The target is a U-box domain-containing protein from Emiliania huxleyi.

Target sequence: MAVQAEERRAAEAQGPSAAAEAPAAREEEPPADFICPITTELMIDPVMAADGHAYERTAMERWLATKSTSPMTGEALEHTFLSTIHVLRRQIREWQQARA

Starting nanobody, numbered sequentially along the chain: QVQLVESGGGLVQPGGSLRLSCAASGFDPRTFRILNMGWFRQAPGQGLEAVAAILVDDDFTYYADSVKGRFTISRDNSKNTLYLQMNSLRAEDTAVYYCAALFVPRSDPSKRSLYWGQGTLVTVSS

Predicted complex (target, then binder):
């Protein structure tokens, strides 16, 4: 039962049923890789942290103001430098434009 | 199967308060964890707006500017129930409110999925 539910969750995560669609109907969800783990919103200025994961810059800066751990794993970060991920920023913008 | 079930919506006068709840169920915590939970809303004729979010293991919170100081996101000790305390409600807070949760498989944290509830209506009107 639990294993079947989890497999079904993975298969249905991309396409909520028509009967239970909660956000605006029929809009495709963005790829999860384009979504900030802190805000759950589509990233505008994606940055890479020391943990190798992408975050929205403003959200990660706020996180780092009081913490020095990974939002994804809870483990200490080797450093707090944030690098813009230009390729991801372009991919997100292209994904948005393809929907228009 | 993962379910998010919202409750607590209703009709309230301006200046009033409501408390929304969201219960997450239908998953095996040995297999995956909830990284983030949040509230979103959609007013008539508008797109989806993020309202508040909380990182489950750290209680780190994030609020939209329009609700700061009026809304409080929290979780109970069970870690699987999310709350949104809404105070000083205004007409512009009228919307369908959705709970969302970001699930991460323990076997591969880079694979994550966003799940949504069915929504609960909040109407602020005199």
């Amino acid at each position: 039962m639990a294993v079947q539910a989890e497999e079904r969750r993975a298969a249905e995560a991309q396409g909520p049923s028509a009967a239970a669609e909660a956000p605006a109907a029929r809009e495709e969800e963005p790829p999860a890789d384009f979504i900030c783990p802190i805000t759950t919103e589509l990233m505008i200025d994606p940055v890479m942290a020391a943990d190798g994961h992408a975050y929205e810059r403003t959200a990660m800066e706020r996180w780092l103001a009081t913490k020095s751990t990974s939002p994804m794993t809870g483990e200490a970060l080797e450093h707090t430098f944030l690098s813009t991920i230009h390729v991801l920023r372009r991919q997100i913008r292209e994904w948005q434009q393809a929907r228009a | 199967q993962v379910q998010l079930v919202e409750s607590g919506g209703g009709l309230v006068q301006p200046g009033g308060s409501l408390r929304l709840s969201c219960a997450a169920s239908g998953f095996d915590p040995r297999t995956f964890r909830i990284l983030n939970m949040g509230w979103f809303r959609q007013a008539p004729g508008q797109g989806l707006e993020a309202v508040a979010a909380i990182l489950v293991d750290d209680d780190f919170t994030y609020y939209a500017d329009s609700v700061k100081g009026r809304f409080t996101i929290s979780r109970d000790n069970s870690k699987n129930t999310l709350y949104l305390q809404m105070n000083s409600l205004r007409a512009e807070d009228t919307a369908v409110y959705y709970c969302a949760a970001l699930f991460v498989p323990r076997s591969d944290p880079s694979k994550r999925s966003l799940y949504w509830g069915q929504g609960t209506l909040v109407t602020v009107s005199s």

All structures and binding outcomes here are predicted, not measured.

## Step 1

The starting design receives D28Y/L102Y/R112H/S113Q. In CDR3, Arg112 hydrogen-bonds to the backbone of target Ala32 and Ile35, and Leu102 grazes target Pro37; Ser113 and CDR1 Asp28 have no stable contacts. If these substitutions are introduced, the predicted verdict for binding is impairment. No reliable pose emerges to explain why, and the starting design remains the parent.

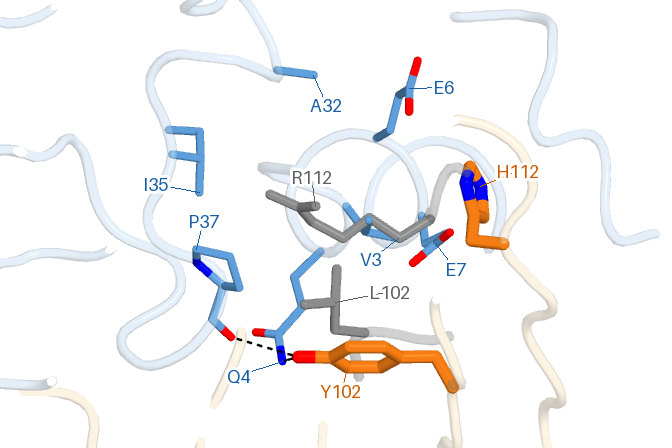
R112H and L102Y near target Ala32, Ile35 and Pro37, with old side chains gray, new ones orange and target residues blue. The close-ups each come from a single predicted structure, whose polar contacts are dashed; only those that persist from model to model count as bonds in the text.

## Step 2

D28H/N36A/L102K/S110N revisits binder Asp28 and Leu102. It also replaces CDR1 Asn36, which hydrogen-bonds to the backbone of target Pro37 and Ile38, and CDR3 Ser110, which brushes target Asp33. Computed affinity worsens, and the parent stands. Alanine cannot make side-chain hydrogen bonds, but the pose is uncertain and no single substitution can be blamed.

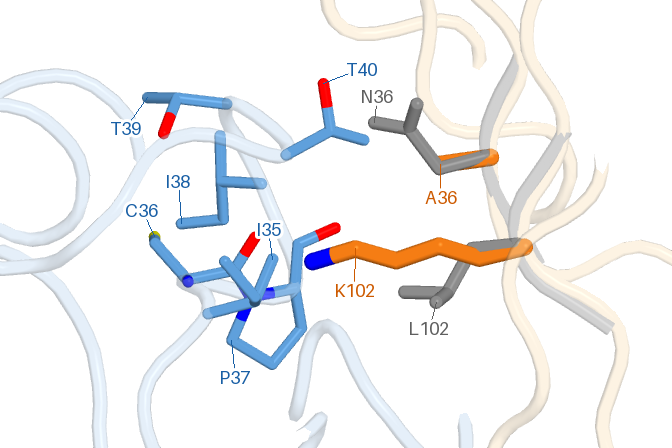
N36A and L102K, overlaid on the parent's pose, beside target Ile35 to Thr40.

## Step 3

L102M/Y115W alters CDR3, where Leu102 skims target Pro37 and Tyr115 has no steady partner. With this pair, predicted affinity stays about where it was, and neither is kept. Met102 rests on target Ile35, and Trp115 on target Ser17 and Ala18. These gains may be offset as the shifted pose separates binder Asn36 from target Ile38 and binder Tyr98 from target Pro23.

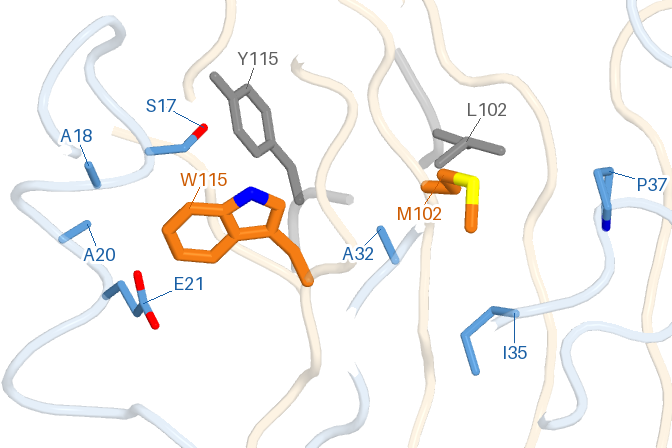
Y115W and L102M with target Ser17, Ala18, Ile35 and Pro37.

## Step 4

N36T/P109L replaces CDR1 Asn36, hydrogen-bonded to the backbone of target Pro37 and Ile38, and CDR3 Pro109, which just reaches target Met72. Introduced into the parent, the pair produces a large predicted gain in binding and is carried forward.

Thr36 keeps the bond to target Pro37 and packs against target Thr40, while Leu109 lies on target Met72. The pose shifts, bringing binder Tyr62 onto target Ala59. Added nonpolar contact with both target loops plausibly helps, though the two contributions cannot be separated.

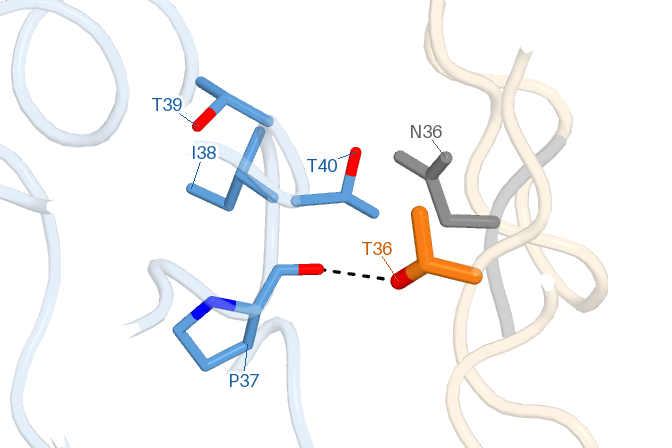
N36T beside target Pro37, Ile38, Thr39 and Thr40.

## Step 5

L114Y enlarges a CDR3 leucine in marginal contact with target Glu29. The variant's modelled engagement with the target likely fades, so it is set aside. Tyr114 packs against target Ile35 and Thr40 and hydrogen-bonds to the latter's backbone, contacts that do not explain the loss.

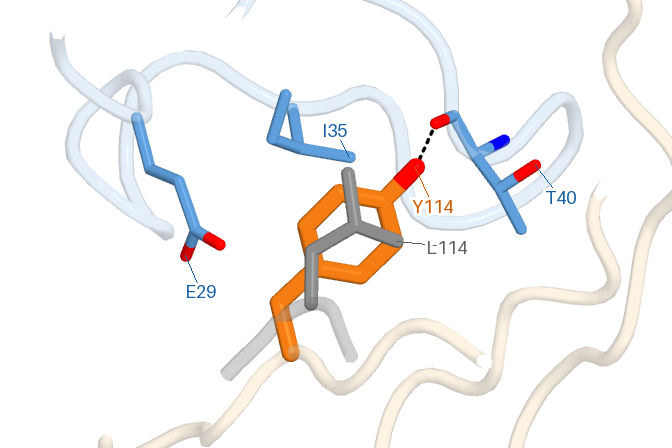
L114Y with target Glu29, Ile35 and Thr40.

## Step 6

S110N changes the CDR3 serine that brushes target Asp33. If it is introduced, binding is expected to be essentially unchanged, and the parent stays. Asn110 only skirts target Asp33 and His53, suggesting that either small polar residue contributes little.

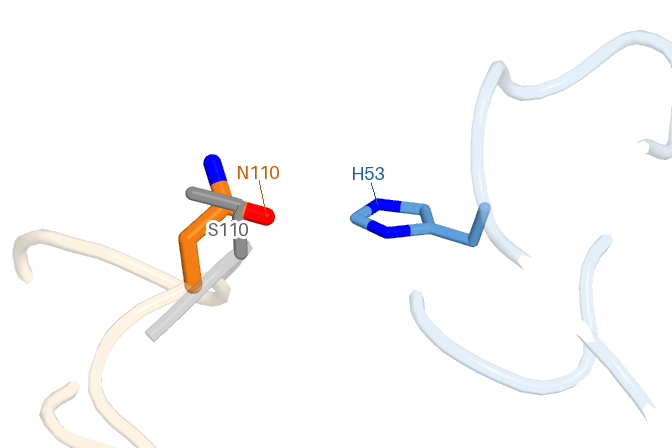
S110N near target His53.

## Step 7

P105D replaces a CDR3 proline with no stable target contact. Computed affinity improves, and the variant becomes the parent. Asp105 also lacks a target partner, but the pose shifts and binder Arg112 forms a salt bridge with target Asp33. The benefit is probably indirect, perhaps because removing proline's backbone constraint lets the loop settle differently.

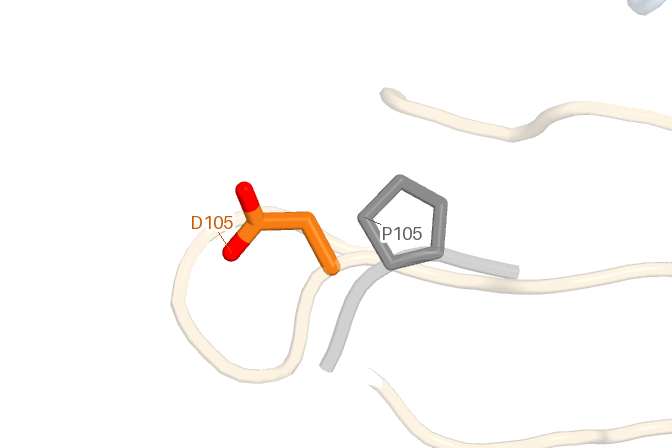
P105D, with no target residue close enough to draw.

## Step 8

F60G/Y115V replaces CDR2 Phe60, seated against target Ile38, Arg62 and Trp63, and CDR3 Tyr115, which has no lasting contact. With this pair, predicted affinity falls sharply, and both are dropped. In the altered pose, Gly60 has no steady partner and Val115 scarcely meets target Ser17. Losing the ring that bridges a target loop and helix is a plausible cause, although F60G is not tested alone.

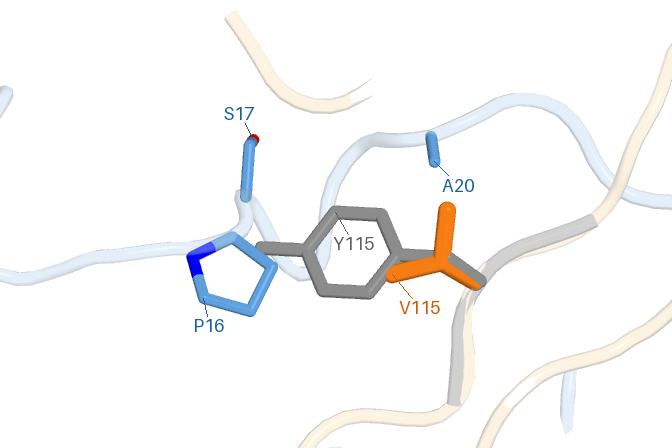
Y115V near target Pro16, Ser17 and Ala20, with the parent overlaid on the new pose.

## Step 9

T36S removes a methyl group from CDR1 Thr36, which packs against target Thr40 and hydrogen-bonds to the target Pro37 backbone. Introduced into the parent, it produces no net change in predicted binding, and threonine stays. Ser36 keeps the bond but not the packing, and the shifted pose sheds some packing elsewhere. The hydroxyl therefore seems more important than the methyl.

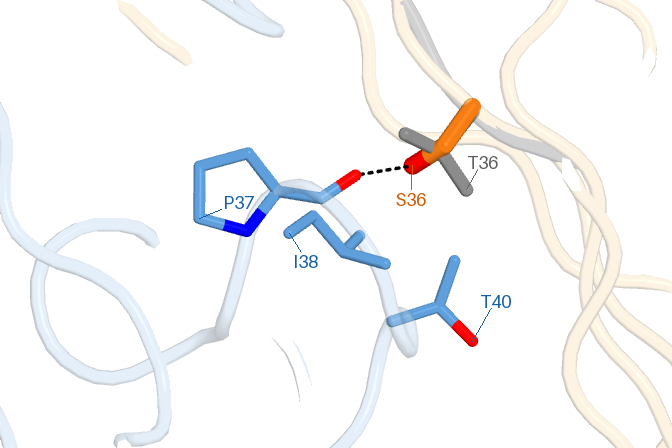
T36S near target Pro37, Ile38 and Thr40, with the parent overlaid on the new pose.

## Step 10

Y115F takes the hydroxyl from CDR3 Tyr115, still without a stable partner. The variant's modelled engagement likely remains steady, and it is not adopted. The pose moves and Phe115 meets target Ala19, apparently too modest a contact to matter.

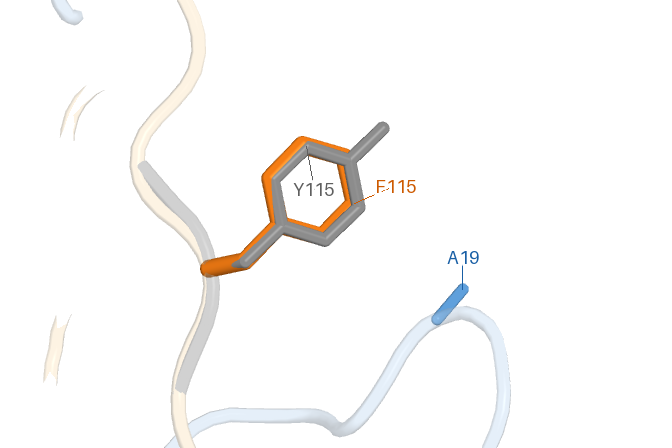
Y115F near target Ala19, with the parent overlaid on the new pose.

## Step 11

In R30K/L55N/S110Y/S113L, the most engaged residue replaced is CDR2 Leu55, nestled among target Ile38, Trp63 and Pro71. Binder Ser110 grazes target Asp33, while Arg30 (CDR1) and Ser113 (CDR3) lack steady contacts. If the set is introduced, the predicted verdict is impaired binding, so the parent is retained.

Asn55 keeps target Trp63 and hydrogen-bonds to the target Ile38 backbone. Tyr110 lies on target His53 and bonds to the target Gly52 backbone, while binder Leu109 leaves target Met72 as the pose shifts. Lost hydrophobic packing may outweigh the new hydrogen bonds, but no substitution is isolated.

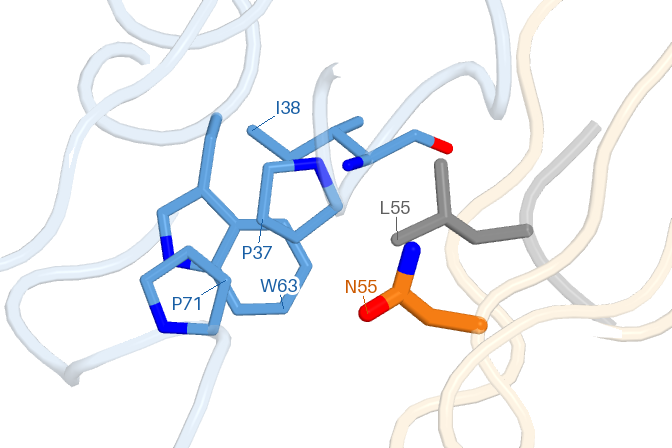
L55N among target Pro37, Ile38, Trp63 and Pro71.

## Step 12

L114Y is applied to the current parent, whose CDR3 Leu114 lightly contacts target Thr40. Computed affinity improves, and the substitution is kept.

Tyr114 spreads across target Pro30, Ala32, Ile35 and Thr40, hydrogen-bonding to the backbone of the last. In the shifted pose, binder Thr36 and Leu102 gain packing on target Pro37 and Ile35, respectively, although binder Arg112 loses its salt bridge. This parent differs from that of step 5 only by P105D, which may let CDR3 seat the ring more fully.

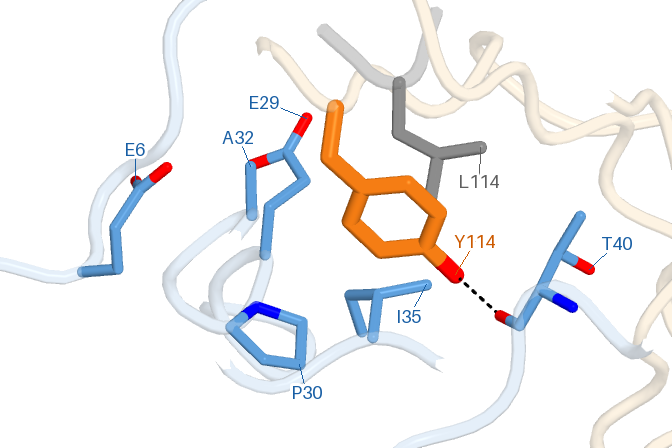
L114Y with target Pro30, Ala32, Ile35 and Thr40.

## Step 13

F32Y adds a hydroxyl to CDR1 Phe32, which has no persistent target contact. With F32Y, predicted affinity holds level, and the parent is unchanged. Tyr32 is equally unengaged, which probably accounts for the result.

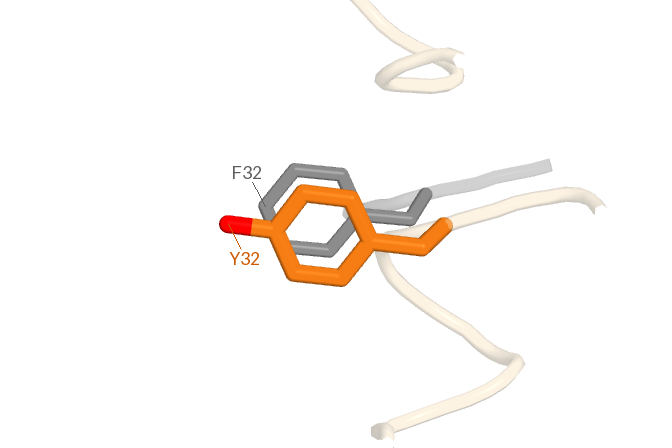
F32Y, with no target residue near enough to show.

## Step 14

L35Y replaces CDR1 Leu35, which sits against target Pro37 and Met72. Introduced into the parent, it produces a large predicted loss in binding and is discarded. Tyr35 keeps both partners and hydrogen-bonds to the backbone of target Pro71 and Met72. However, binder Leu102 and Arg112 lose their packing on target Ile35 and Met72, respectively, suggesting that the larger ring disturbs CDR3.

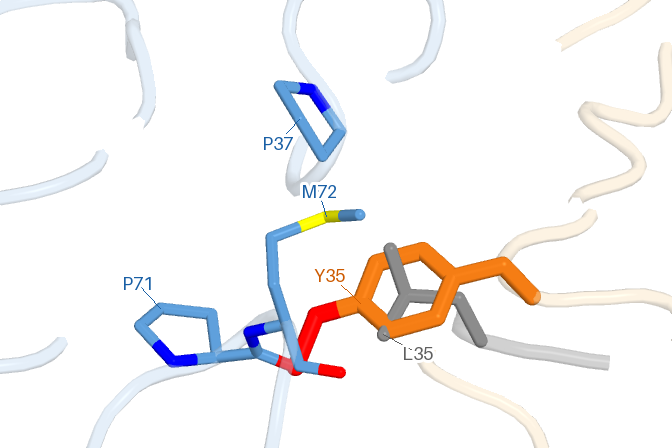
L35Y against target Pro37, Pro71 and Met72.

## Step 15

R112W replaces CDR3 Arg112, now hydrogen-bonded to target His53 and resting on target Met72. The variant's modelled engagement likely fades markedly, and arginine stays. Trp112 instead lies on target Ala32, Ile35 and Pro37. The pose shifts, and binder Tyr114 loses target Ala32 and its bond to target Thr40, so the two rings may compete for one patch.

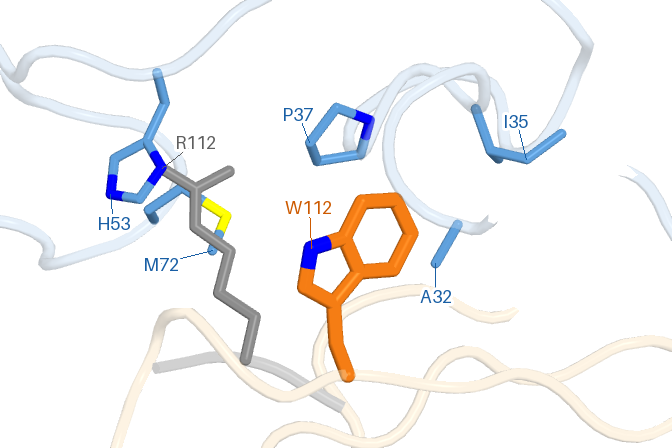
R112W among target Ala32, Ile35, Pro37, His53 and Met72.

## Step 16

F32Y/D59G/Y62I/Y115R spans all three CDRs. Binder Phe32 and Asp59 lack stable contacts, CDR2 Tyr62 packs against target Thr39, Ala59 and Arg62, and CDR3 Tyr115 grazes target Glu29. If the set is introduced, the predicted verdict is improved binding, and all four are carried forward.

Arg115 forms a salt bridge with target Glu29, Ile62 makes only glancing contacts, and Tyr32 and Gly59 remain unengaged. The charge pair is a plausible contributor, but only F32Y has been tried alone, with little effect.

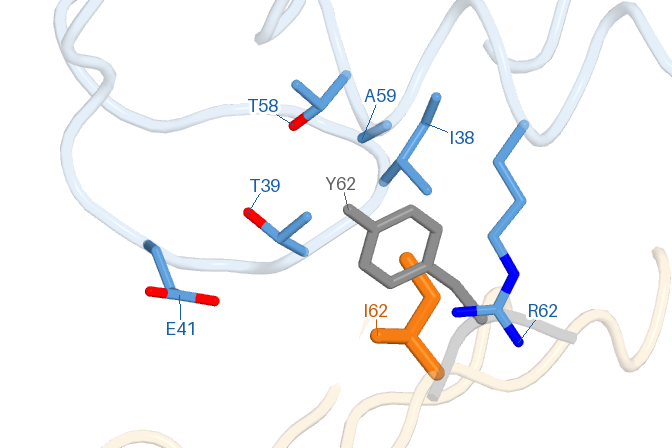
Y62I near target Ile38, Thr39, Ala59 and Arg62.

## Step 17

G38H adds a side chain at CDR1 Gly38, which just reaches target Thr40. Computed affinity worsens, and glycine is retained. His38 packs against target Thr40 and hydrogen-bonds to its backbone, but binder Thr36 and Phe60 lose packing on target Pro37 and Arg62, respectively. The site may be too tight for a ring.

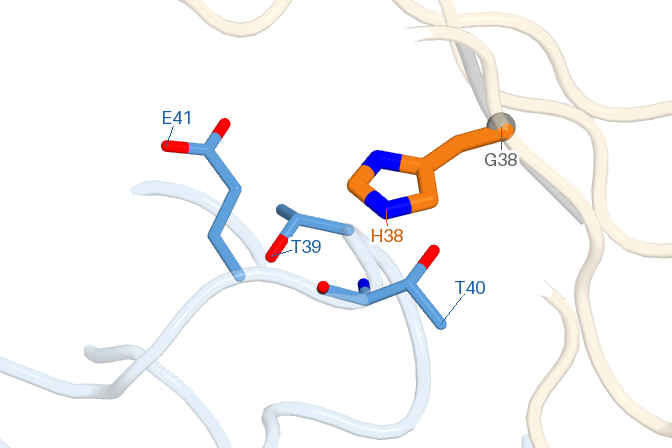
G38H beside target Thr39, Thr40 and Glu41.

## Step 18

R112K replaces the CDR3 arginine that contacts target His53 and Met72. With R112K, predicted affinity stays about the same, and the parent stands. Lys112 merely brushes target Ala32 and Asp33, while the shifted pose settles binder Ile62 on target Ile38 and Ala59. A flexible, positively charged side chain may suffice without arginine's particular contacts.

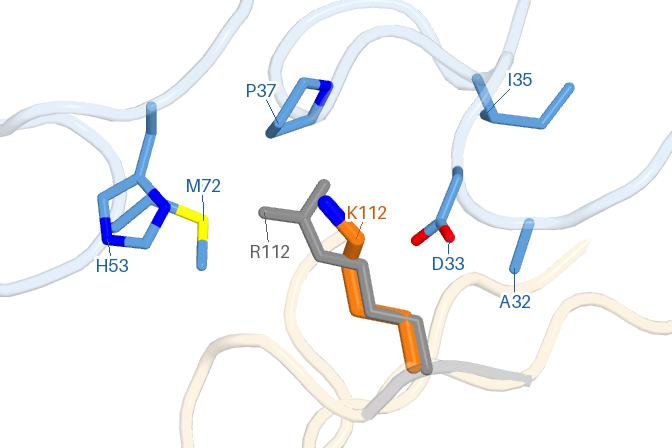
R112K near target Ala32, Asp33, His53 and Met72.

## Final design

The best design, from step 16, carries F32Y/N36T/D59G/Y62I/P105D/P109L/L114Y/Y115R. It is predicted to bind far better than the starting nanobody, through a confidently modelled interface.

Final sequence: QVQLVESGGGLVQPGGSLRLSCAASGFDPRTYRILTMGWFRQAPGQGLEAVAAILVDDGFTIYADSVKGRFTISRDNSKNTLYLQMNSLRAEDTAVYYCAALFVDRSDLSKRSYRWGQGTLVTVSS

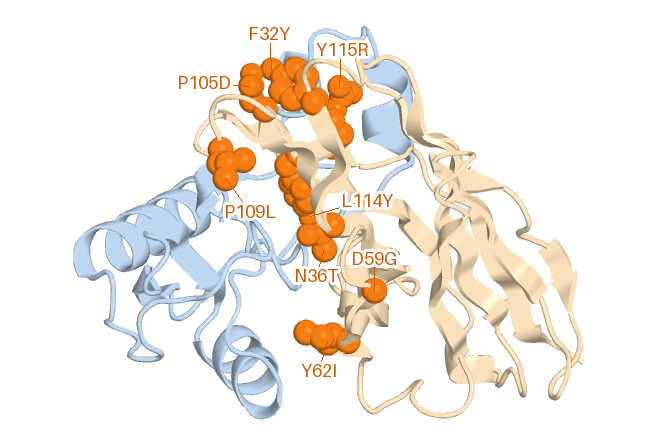
The final complex, with the target pale blue, the binder pale orange and side chains that differ from the start as orange spheres.

## What the predictions favor

The predictions favor close-fitting nonpolar cover of the target's Ile35–Glu41 loop, Trp63 and Met72. On the binder, this comes from leucines at 35, 55, 102 and 109 and an aromatic ring at 60, with a small hydroxyl residue at 36 bonding to the target Pro37 backbone. Tyrosine at binder position 114 extends the cover to target Pro30 and Ala32, but is favored only with Asp105 in place.

Around this core, binder Arg115 pairs with target Glu29, binder Asp58 pairs with target Lys67, and framework Trp116 lies along the target's Arg26–Pro30 stretch. Binder position 112 accepts arginine or lysine.

The predictions disfavor tyrosine at binder position 35, histidine at 38 and tryptophan at 112, as well as combinations that remove the hydrophobic side chain at 55 or 60. Added bulk or a new hydrogen bond is no assurance of a predicted gain, especially when it displaces neighboring packing.